The target is the biotin carboxyl carrier protein subunit of acetyl-CoA carboxylase from Micrococcales.

Target sequence: LRPLSRRGRMQRRLAERERASGPSQPEGRAPMPGSIVAVHVADGDVVHAGDPLVSIEAMKMEHPVLAPHDGTVHLLVALGDQVRRDQPVARVSEQETA

Starting nanobody, numbered sequentially rather than by an antibody scheme: DVQLVESGGGSVQAGGSLRLSCAASGRTDSSYSIAWFRQAPGKEREFVVAILLSLGHESYADSVKGRFTISVDNAKDTVYLQMNSLKPEDTAVYYCAARRGWSRYSGNYDYWGLGTQVTVSS

Structure prediction before any mutation:
Amino acid sequence: LRPLSRRGRMQRRLAERERASGPSQPEGRAPMPGSIVAVHVADGDVVHAGDPLVSIEAMKMEHPVLAPHDGTVHLLVALGDQVRRDQPVARVSEQETA
Amino acid sequence: DVQLVESGGGSVQAGGSLRLSCAASGRTDSSYSIAWFRQAPGKEREFVVAILLSLGHESYADSVKGRFTISVDNAKDTVYLQMNSLKPEDTAVYYCAARRGWSRYSGNYDYWGLGTQVTVSS
């Protein structure tokens, strides 16, 4: 059996890296359709991973959308908005965490 | 319109425990976070713990994880901070603070108590 060439291994690693280092998803997304019933942070706030950003009411239950990582919040929705499954509700950019 | 009164501070030896209370008045709904901050002499005010009341979401500073626990008594509009395994480094004035929504940053809090002193001796 012959190993992949050095060039082939490099090219595979670059492709894997592009797919794997594709987005740490910068967006908090709605996990189901519903309405925004709470906005827990302000536009421009600095947040930590796991901090609550907004809450969606679906099926009479409140579902928080949490920050995927540390960063600065950019809200994409407002209180009372209707959202669809997978709709972005906030973006968290990493530029404030140095 | 929100007033916060801390109590329960005092002096203990290292390894001891204290429970702080934050009585809130004027609070109208669960959209608020309640947080504890502390400030030692000559140091900046630092985050200890917060809870977002509507979700029960809690977040602790690394320096206190596993030793401090926040809890809420809605019937008394009071938030407690149970502090166990206290260290001299925990010596500070502890402040209760409130804001609508969530933050770990003291500059984002709108309402503050006057603070309660905690002193931990070696």
């Amino acid at each position: 059996l012959r190993p992949l060439s050095r060039r082939g291994r490099m090219q595979r690693r670059l492709a894997e890296r592009e797919r794997a280092s594709g987005p740490s998803q910068p967006e908090g997304r709605a996990p189901m359709p519903g309405s925004i019933v709470a906005v827990h942070v302000a536009d421009g706030d600095v947040v930590h991973a796991g901090d609550p950003l907004v809450s969606i009411e679906a099926m009479k239950m409140e579902h928080p959308v949490l920050a995927p990582h540390d960063g600065t919040v950019h809200l994409l929705v407002a209180l009372g908005d209707q959202v669809r499954r997978d709709q972005p509700v906030a973006r968290v950019s990493e530029q404030e965490t140095a | 319109d929100v007033q916060l009164v801390e109590s329960g501070g005092g002096s203990v030896q290292a390894g001891g425990s204290l429970r702080l209370s934050c009585a809130a008045s004027g609070r109208t709904d669960s959209s608020y976070s309640i947080a504890w901050f502390r400030q030692a002499p000559g140091k900046e005010r630092e985050f200890v713990v917060a809870i977002l009341l509507s979700l029960g979401h809690e977040s602790y500073a690394d320096s206190v994880k596993g030793r401090f626990t926040i809890s809420v008594d809605n019937a008394k509009d009071t938030v407690y901070l149970q502090m166990n395994s206290l260290k001299p480094e925990d010596t500070a004035v502890y402040y209760c603070a409130a804001r609508r929504g969530w933050s770990r940053y003291s500059g984002n809090y709108d309402y503050w108590g006057l603070g309660t002193q905690v002193t931990v001796s070696s």

All the structures and binding effects described here are computed, and none has been measured.

The first round tries S54T+G101V, and the pair is predicted to bind far worse than the starting design. The nanobody's S54, in CDR2, and G101, in CDR3, each only graze the target's H40. With both replaced, the nanobody cannot be placed reliably on the target, so there are no new contacts to read. Threonine and valine both branch close to the backbone and might crowd H40 or strain their loops, but we cannot say which is responsible. The starting sequence remains the working design.

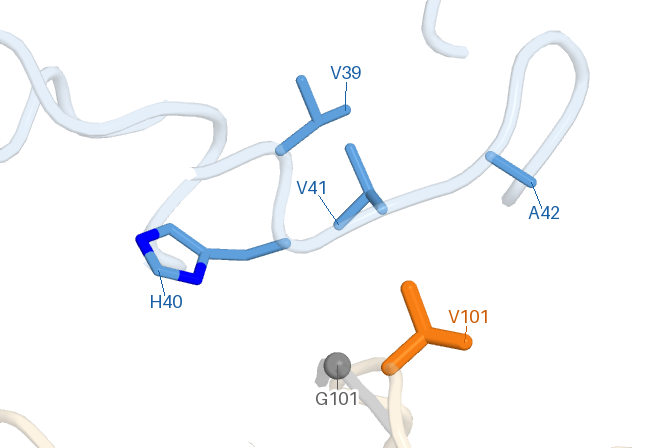
G101V, with the variant laid onto the starting pose beside target V39, H40, V41 and A42; in the close-ups the old side chain is gray, the new one orange and the target's residues blue. In every panel, a dashed line is a polar contact in that particular model; a bond that most other predictions lack is treated as absent in the text.

With H57Y, in CDR2, computed binding goes up. The histidine rests against the target's P52 alone, whereas tyrosine lies along the loop formed by G50, D51 and P52 and hydrogen bonds to D51. The likely advantage is that one side chain offers both a flat ring for the proline and a donor for the aspartate. CDR3 adjusts too: the nanobody's R104 gains a salt bridge with D51 and a hydrogen bond to target H48, W102 trades target P52 for V41, and Y105 loses touch with H48. Y57 enters the working design.

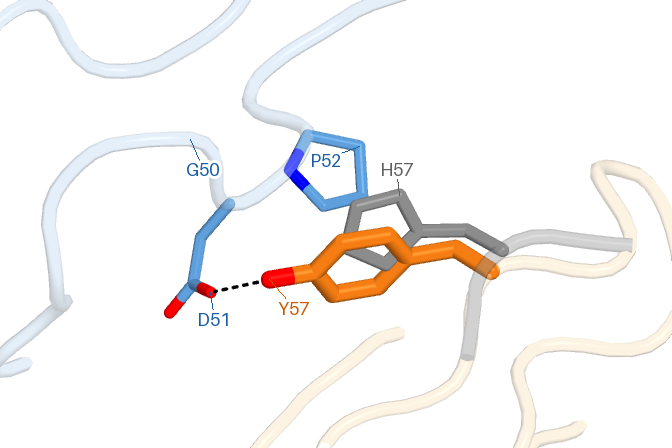
H57Y beside target G50, D51 and P52.

Next comes S54R, which is predicted to be advantageous. Serine only brushes the target's H40 and E62. Arginine is long enough to lie against A38 and E62 and to form a salt bridge with the glutamate, so it probably helps by reaching a charge that serine left unused. Elsewhere the nanobody's R99 picks up a salt bridge with target D45, while L52, Y57 and W102 each give up a little packing. R54 is carried forward alongside Y57.

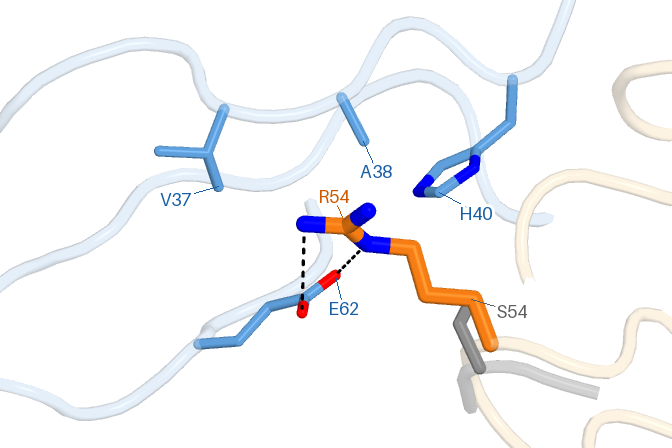
S54R with target V37, A38, H40 and E62.

For R54F+R104N, computed binding goes down sharply, and the model no longer settles on a trustworthy pose. The arginine in CDR2 had been paired with the target's E62, and the one in CDR3 with D51 and H48. Neither phenylalanine nor asparagine carries a charge, so losing the salt bridges is a plausible cause, although this round cannot divide the blame. Both arginines stay.

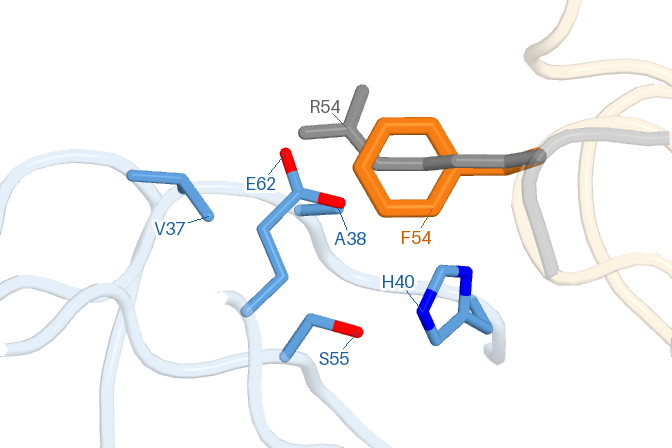
R54F among target V37, A38, H40, S55 and E62.

Y105E is predicted to be tolerated, with binding about unchanged. The tyrosine, in CDR3, leans on the target's V46, and the glutamate finds no lasting partner. If an aromatic ring can be exchanged for an acid so cheaply, its contact with V46 probably contributes little. The working design keeps Y105.

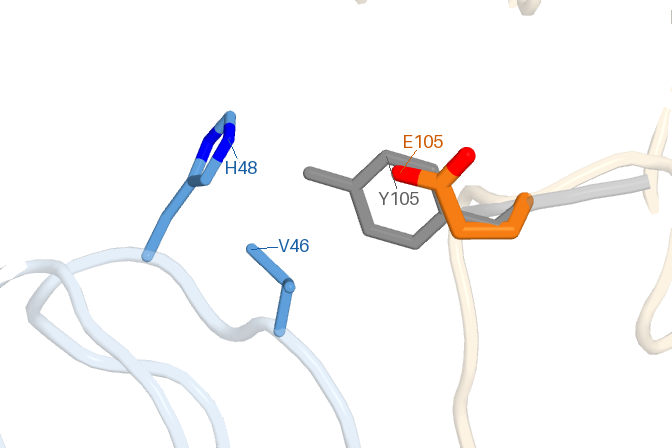
Y105E near target V46 and H48.

R104M is predicted to bind much worse. Methionine still lies against the target's H48, as the arginine does, but it makes neither the hydrogen bond to H48 nor the salt bridge with D51. No other contact is seen to change, which makes this a fairly clean comparison: the value of R104 seems to lie in its charged, hydrogen-bonding tip, and a long flexible side chain is not enough. The arginine is retained.

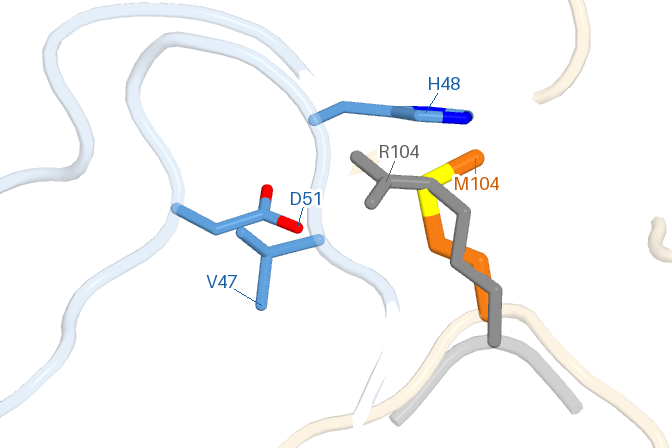
R104M with target V47, H48 and D51.

The following round combines G101K+S106A, both in CDR3, and the result is predicted to bind better. Where glycine hardly met the target's H40, lysine runs along H40, V41 and A42 and hydrogen bonds to the backbone of V39. Its neighbour W102 also regains contact with target V41. Position 106 has no persistent contact as either serine or alanine. The lysine is thus the more obvious explanation, but it is not tested alone, and alanine could be influencing the shape of the loop. Both substitutions join the working design.

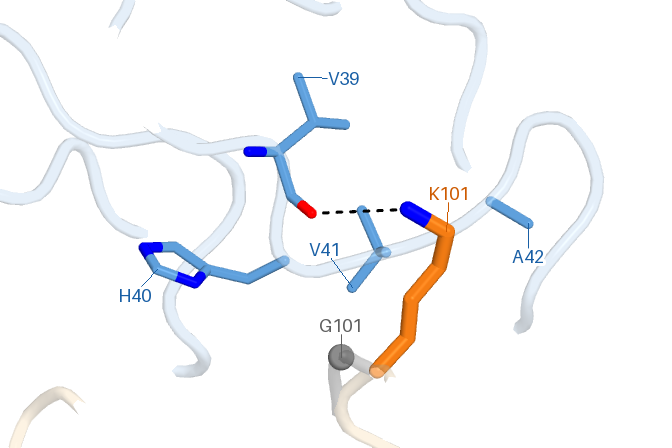
G101K alongside target V39, H40, V41 and A42.

Y57W+Y105W lowers computed binding. In the working design, Y57 covers the target's G50, D51 and P52 and hydrogen bonds to D51; tryptophan keeps P52 and reaches L66 but lets go of G50 and the aspartate. Y105, which in this model touches target V46 and hydrogen bonds to H48, becomes a tryptophan that stays on V46 and bonds to its backbone instead. The nanobody's R104 also loses its hydrogen bond to H48. Given the earlier tolerance at position 105, I suspect position 57, though the pair does not prove it. Neither substitution is kept.

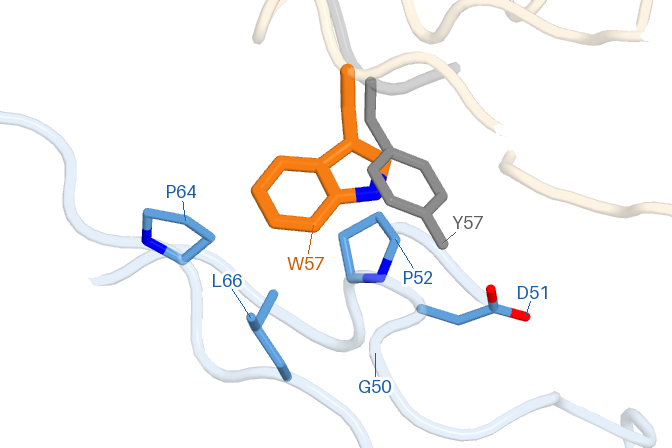
Y57W with target G50, D51, P52, P64 and L66.

On its own, Y57I is predicted to be severely damaging. Isoleucine contacts the target's P52 and P64, but it leaves G50 and D51 and has no group that could replace the tyrosine's hydrogen bond. The whole pose shifts: the nanobody's L55 comes away from target H40 and P52, and R54 from A38. New contacts, from S59 to target D51 and from W102 to H40 and P52, evidently do not compensate. Tyrosine appears to help set the position of CDR2 as well as engaging D51, and it stays.

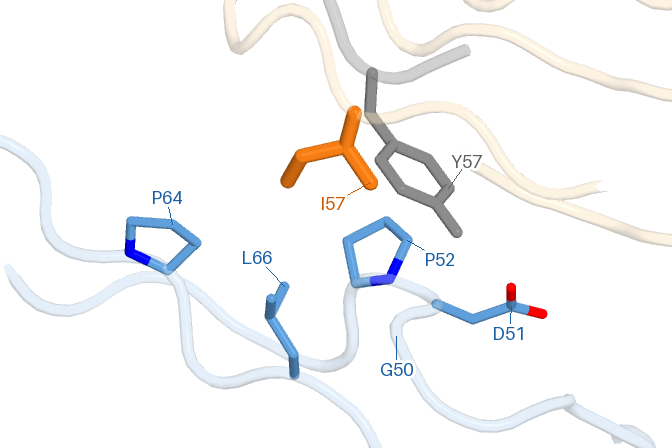
Y57I with target G50, D51, P52, P64 and L66.

Computed binding hardly moves with R99V. The CDR3 arginine forms a salt bridge with the target's D45, whereas valine makes no consistent contact. The nanobody's K101 then takes over D45, giving up its bond to the V39 backbone and its packing against H40 and V41, while W102 adds packing against H40. This exchange may be why the salt bridge from R99 is dispensable, and it suggests that K101 has more than one useful arrangement. With nothing gained, R99 remains.

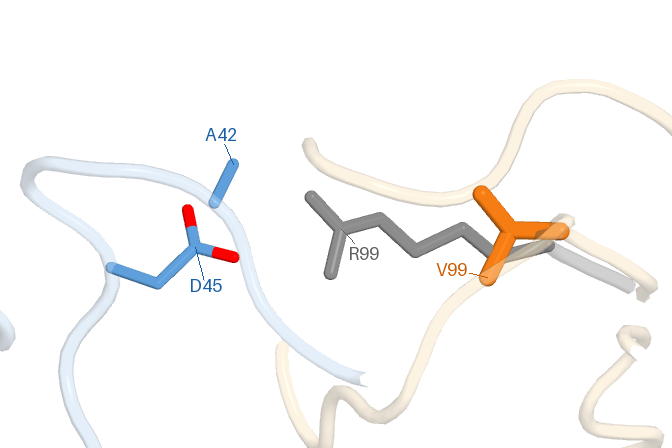
R99V near target A42 and D45.

L55Y+R104Y is predicted to bind far worse. The nanobody's L55, in CDR2, sits among target H40, P52, E62 and P64. Tyrosine there keeps H40 and P64 and hydrogen bonds to the target's S55 and E62, but loses P52. At position 104, tyrosine lies against target V47, H48 and D51 and hydrogen bonds to the latter two, without the salt bridge. Meanwhile R54 loses its packing against A38 and E62, and W102 leaves V41. Either substitution could be responsible, but the new hydrogen bonds apparently do not make up for lost charge and disturbed packing. The working design is unchanged.

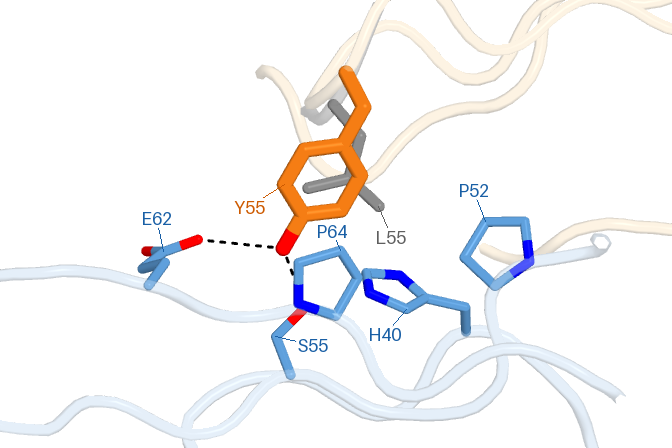
L55Y among target H40, P52, S55, E62 and P64.

With L55F alone, computed binding again falls steeply. Phenylalanine keeps the leucine's contacts with target H40, E62 and P64 but misses P52, as the tyrosine did, and the nanobody's Y105 loses its hydrogen bond to H48. These are modest changes for so large an effect, and they do not fully explain it. My reading is that a rigid, flat ring fits this spot less well than leucine's forked tip, despite being hydrophobic too. L55 is kept.

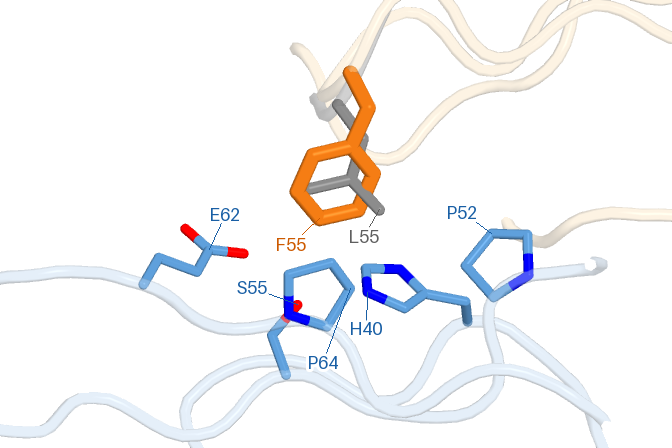
L55F among target H40, P52, S55, E62 and P64.

R104L is predicted to be damaging. Like methionine, leucine preserves the packing against target H48 while losing the hydrogen bond to it and the salt bridge with D51, which again points to a need for arginine's polar end. The drop is smaller than with methionine, but the two are tried in different working designs, so they should not be ranked directly. R104 stays in place.

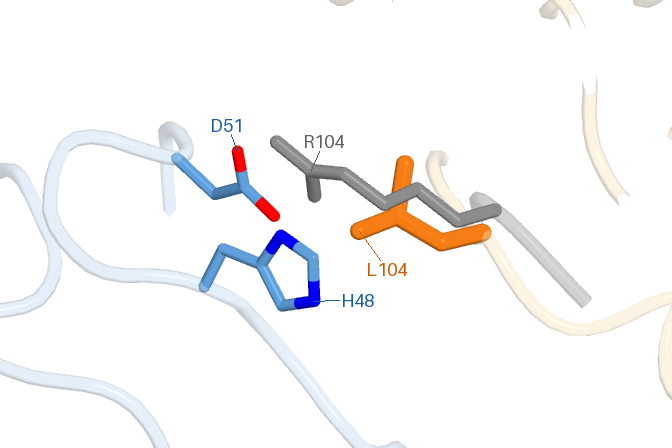
R104L beside target H48 and D51.

The pair R99V+Y105Q is predicted to bind about as well as the working design. Valine again gives up the target's D45, and the nanobody's K101 again moves over to it from V39, H40 and V41, with W102 settling against H40. Glutamine only skims target V46 and lacks the tyrosine's hydrogen bond to H48. Both positions look permissive even when changed together, but neither substitution is adopted.

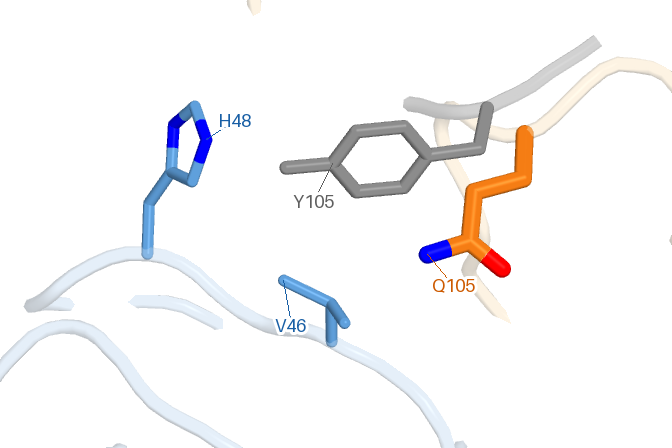
Y105Q near target V46 and H48.

L52I, in CDR2, is predicted to bind worse. The leucine touches the target's H40, and isoleucine keeps that contact while adding target P52. However, the nanobody's L55 loses P64, and Y105 loses its hydrogen bond to H48. Moving the branch nearer the backbone may nudge the neighbouring residues out of place, so that a local gain becomes a net loss. The working design retains L52.

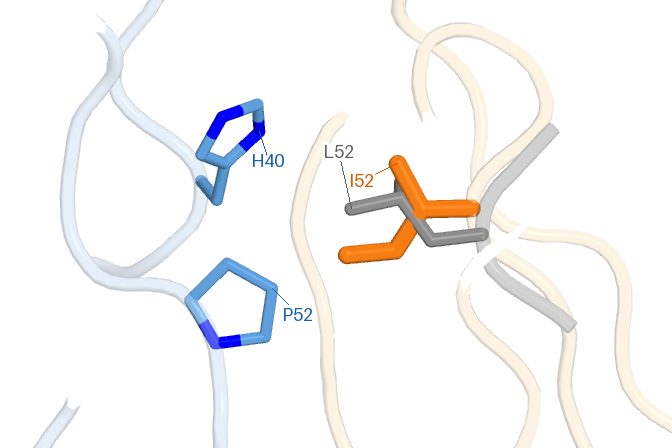
L52I beside target H40 and P52.

L55N brings a large drop in computed binding. Asparagine is close to leucine in shape but polar, and leucine's snug fit among target H40, P52, E62 and P64 gives way to glancing contacts with H40, S55 and P64. The nanobody's R54 also loses its packing against E62, and Y105 its hydrogen bond to H48. Taken with the aromatic variants, this suggests that the site needs both the right shape and a nonpolar surface. The substitution is dropped.

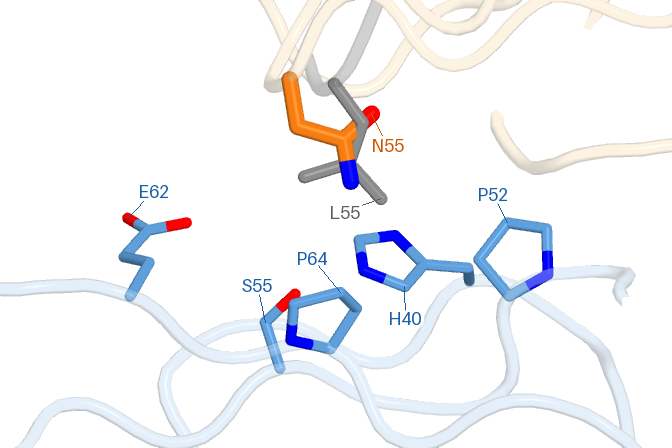
L55N among target H40, P52, S55, E62 and P64.

The best design overall is therefore S54R+H57Y+G101K+S106A. It is predicted to bind far better than the starting nanobody, and its interface is modelled with confidence.

Final sequence: DVQLVESGGGSVQAGGSLRLSCAASGRTDSSYSIAWFRQAPGKEREFVVAILLRLGYESYADSVKGRFTISVDNAKDTVYLQMNSLKPEDTAVYYCAARRKWSRYAGNYDYWGLGTQVTVSS

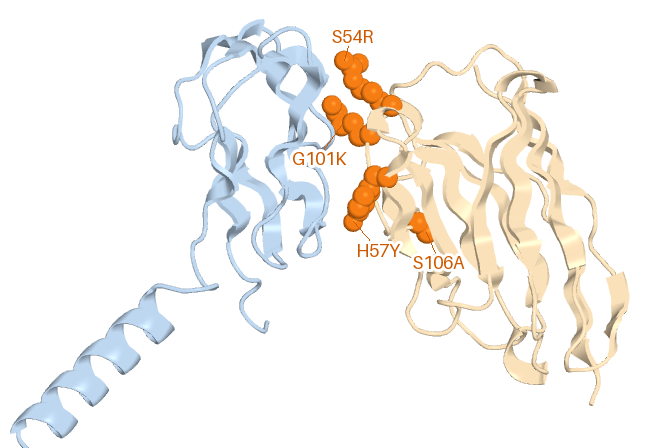
The whole final complex, with the target in pale blue, the nanobody in pale orange and the side chains that differ from the start as orange spheres.

For this target, the predictions favor a binder that meets its acidic residues with long basic side chains and fits closely against the patch around H40, P52 and P64. On the nanobody, that means arginine at 104 for target D51 and H48, arginine at 54 for E62, and tyrosine at 57 to cover P52 while hydrogen bonding to D51. Leucine is preferred at both 52 and 55. Lysine at 101 suits the target's V39 to A42 stretch, though its predicted benefit is only seen together with A106. W102 pairs with the backbone of target H40 and hydrogen bonds to D51, so it looks central, but it is never varied. Positions 99 and 105 leave room for change. The predictions argue against uncharged replacements for R104, aromatic or polar residues at 55, isoleucine at 52 or 57, and the combination of threonine at 54 with valine at 101.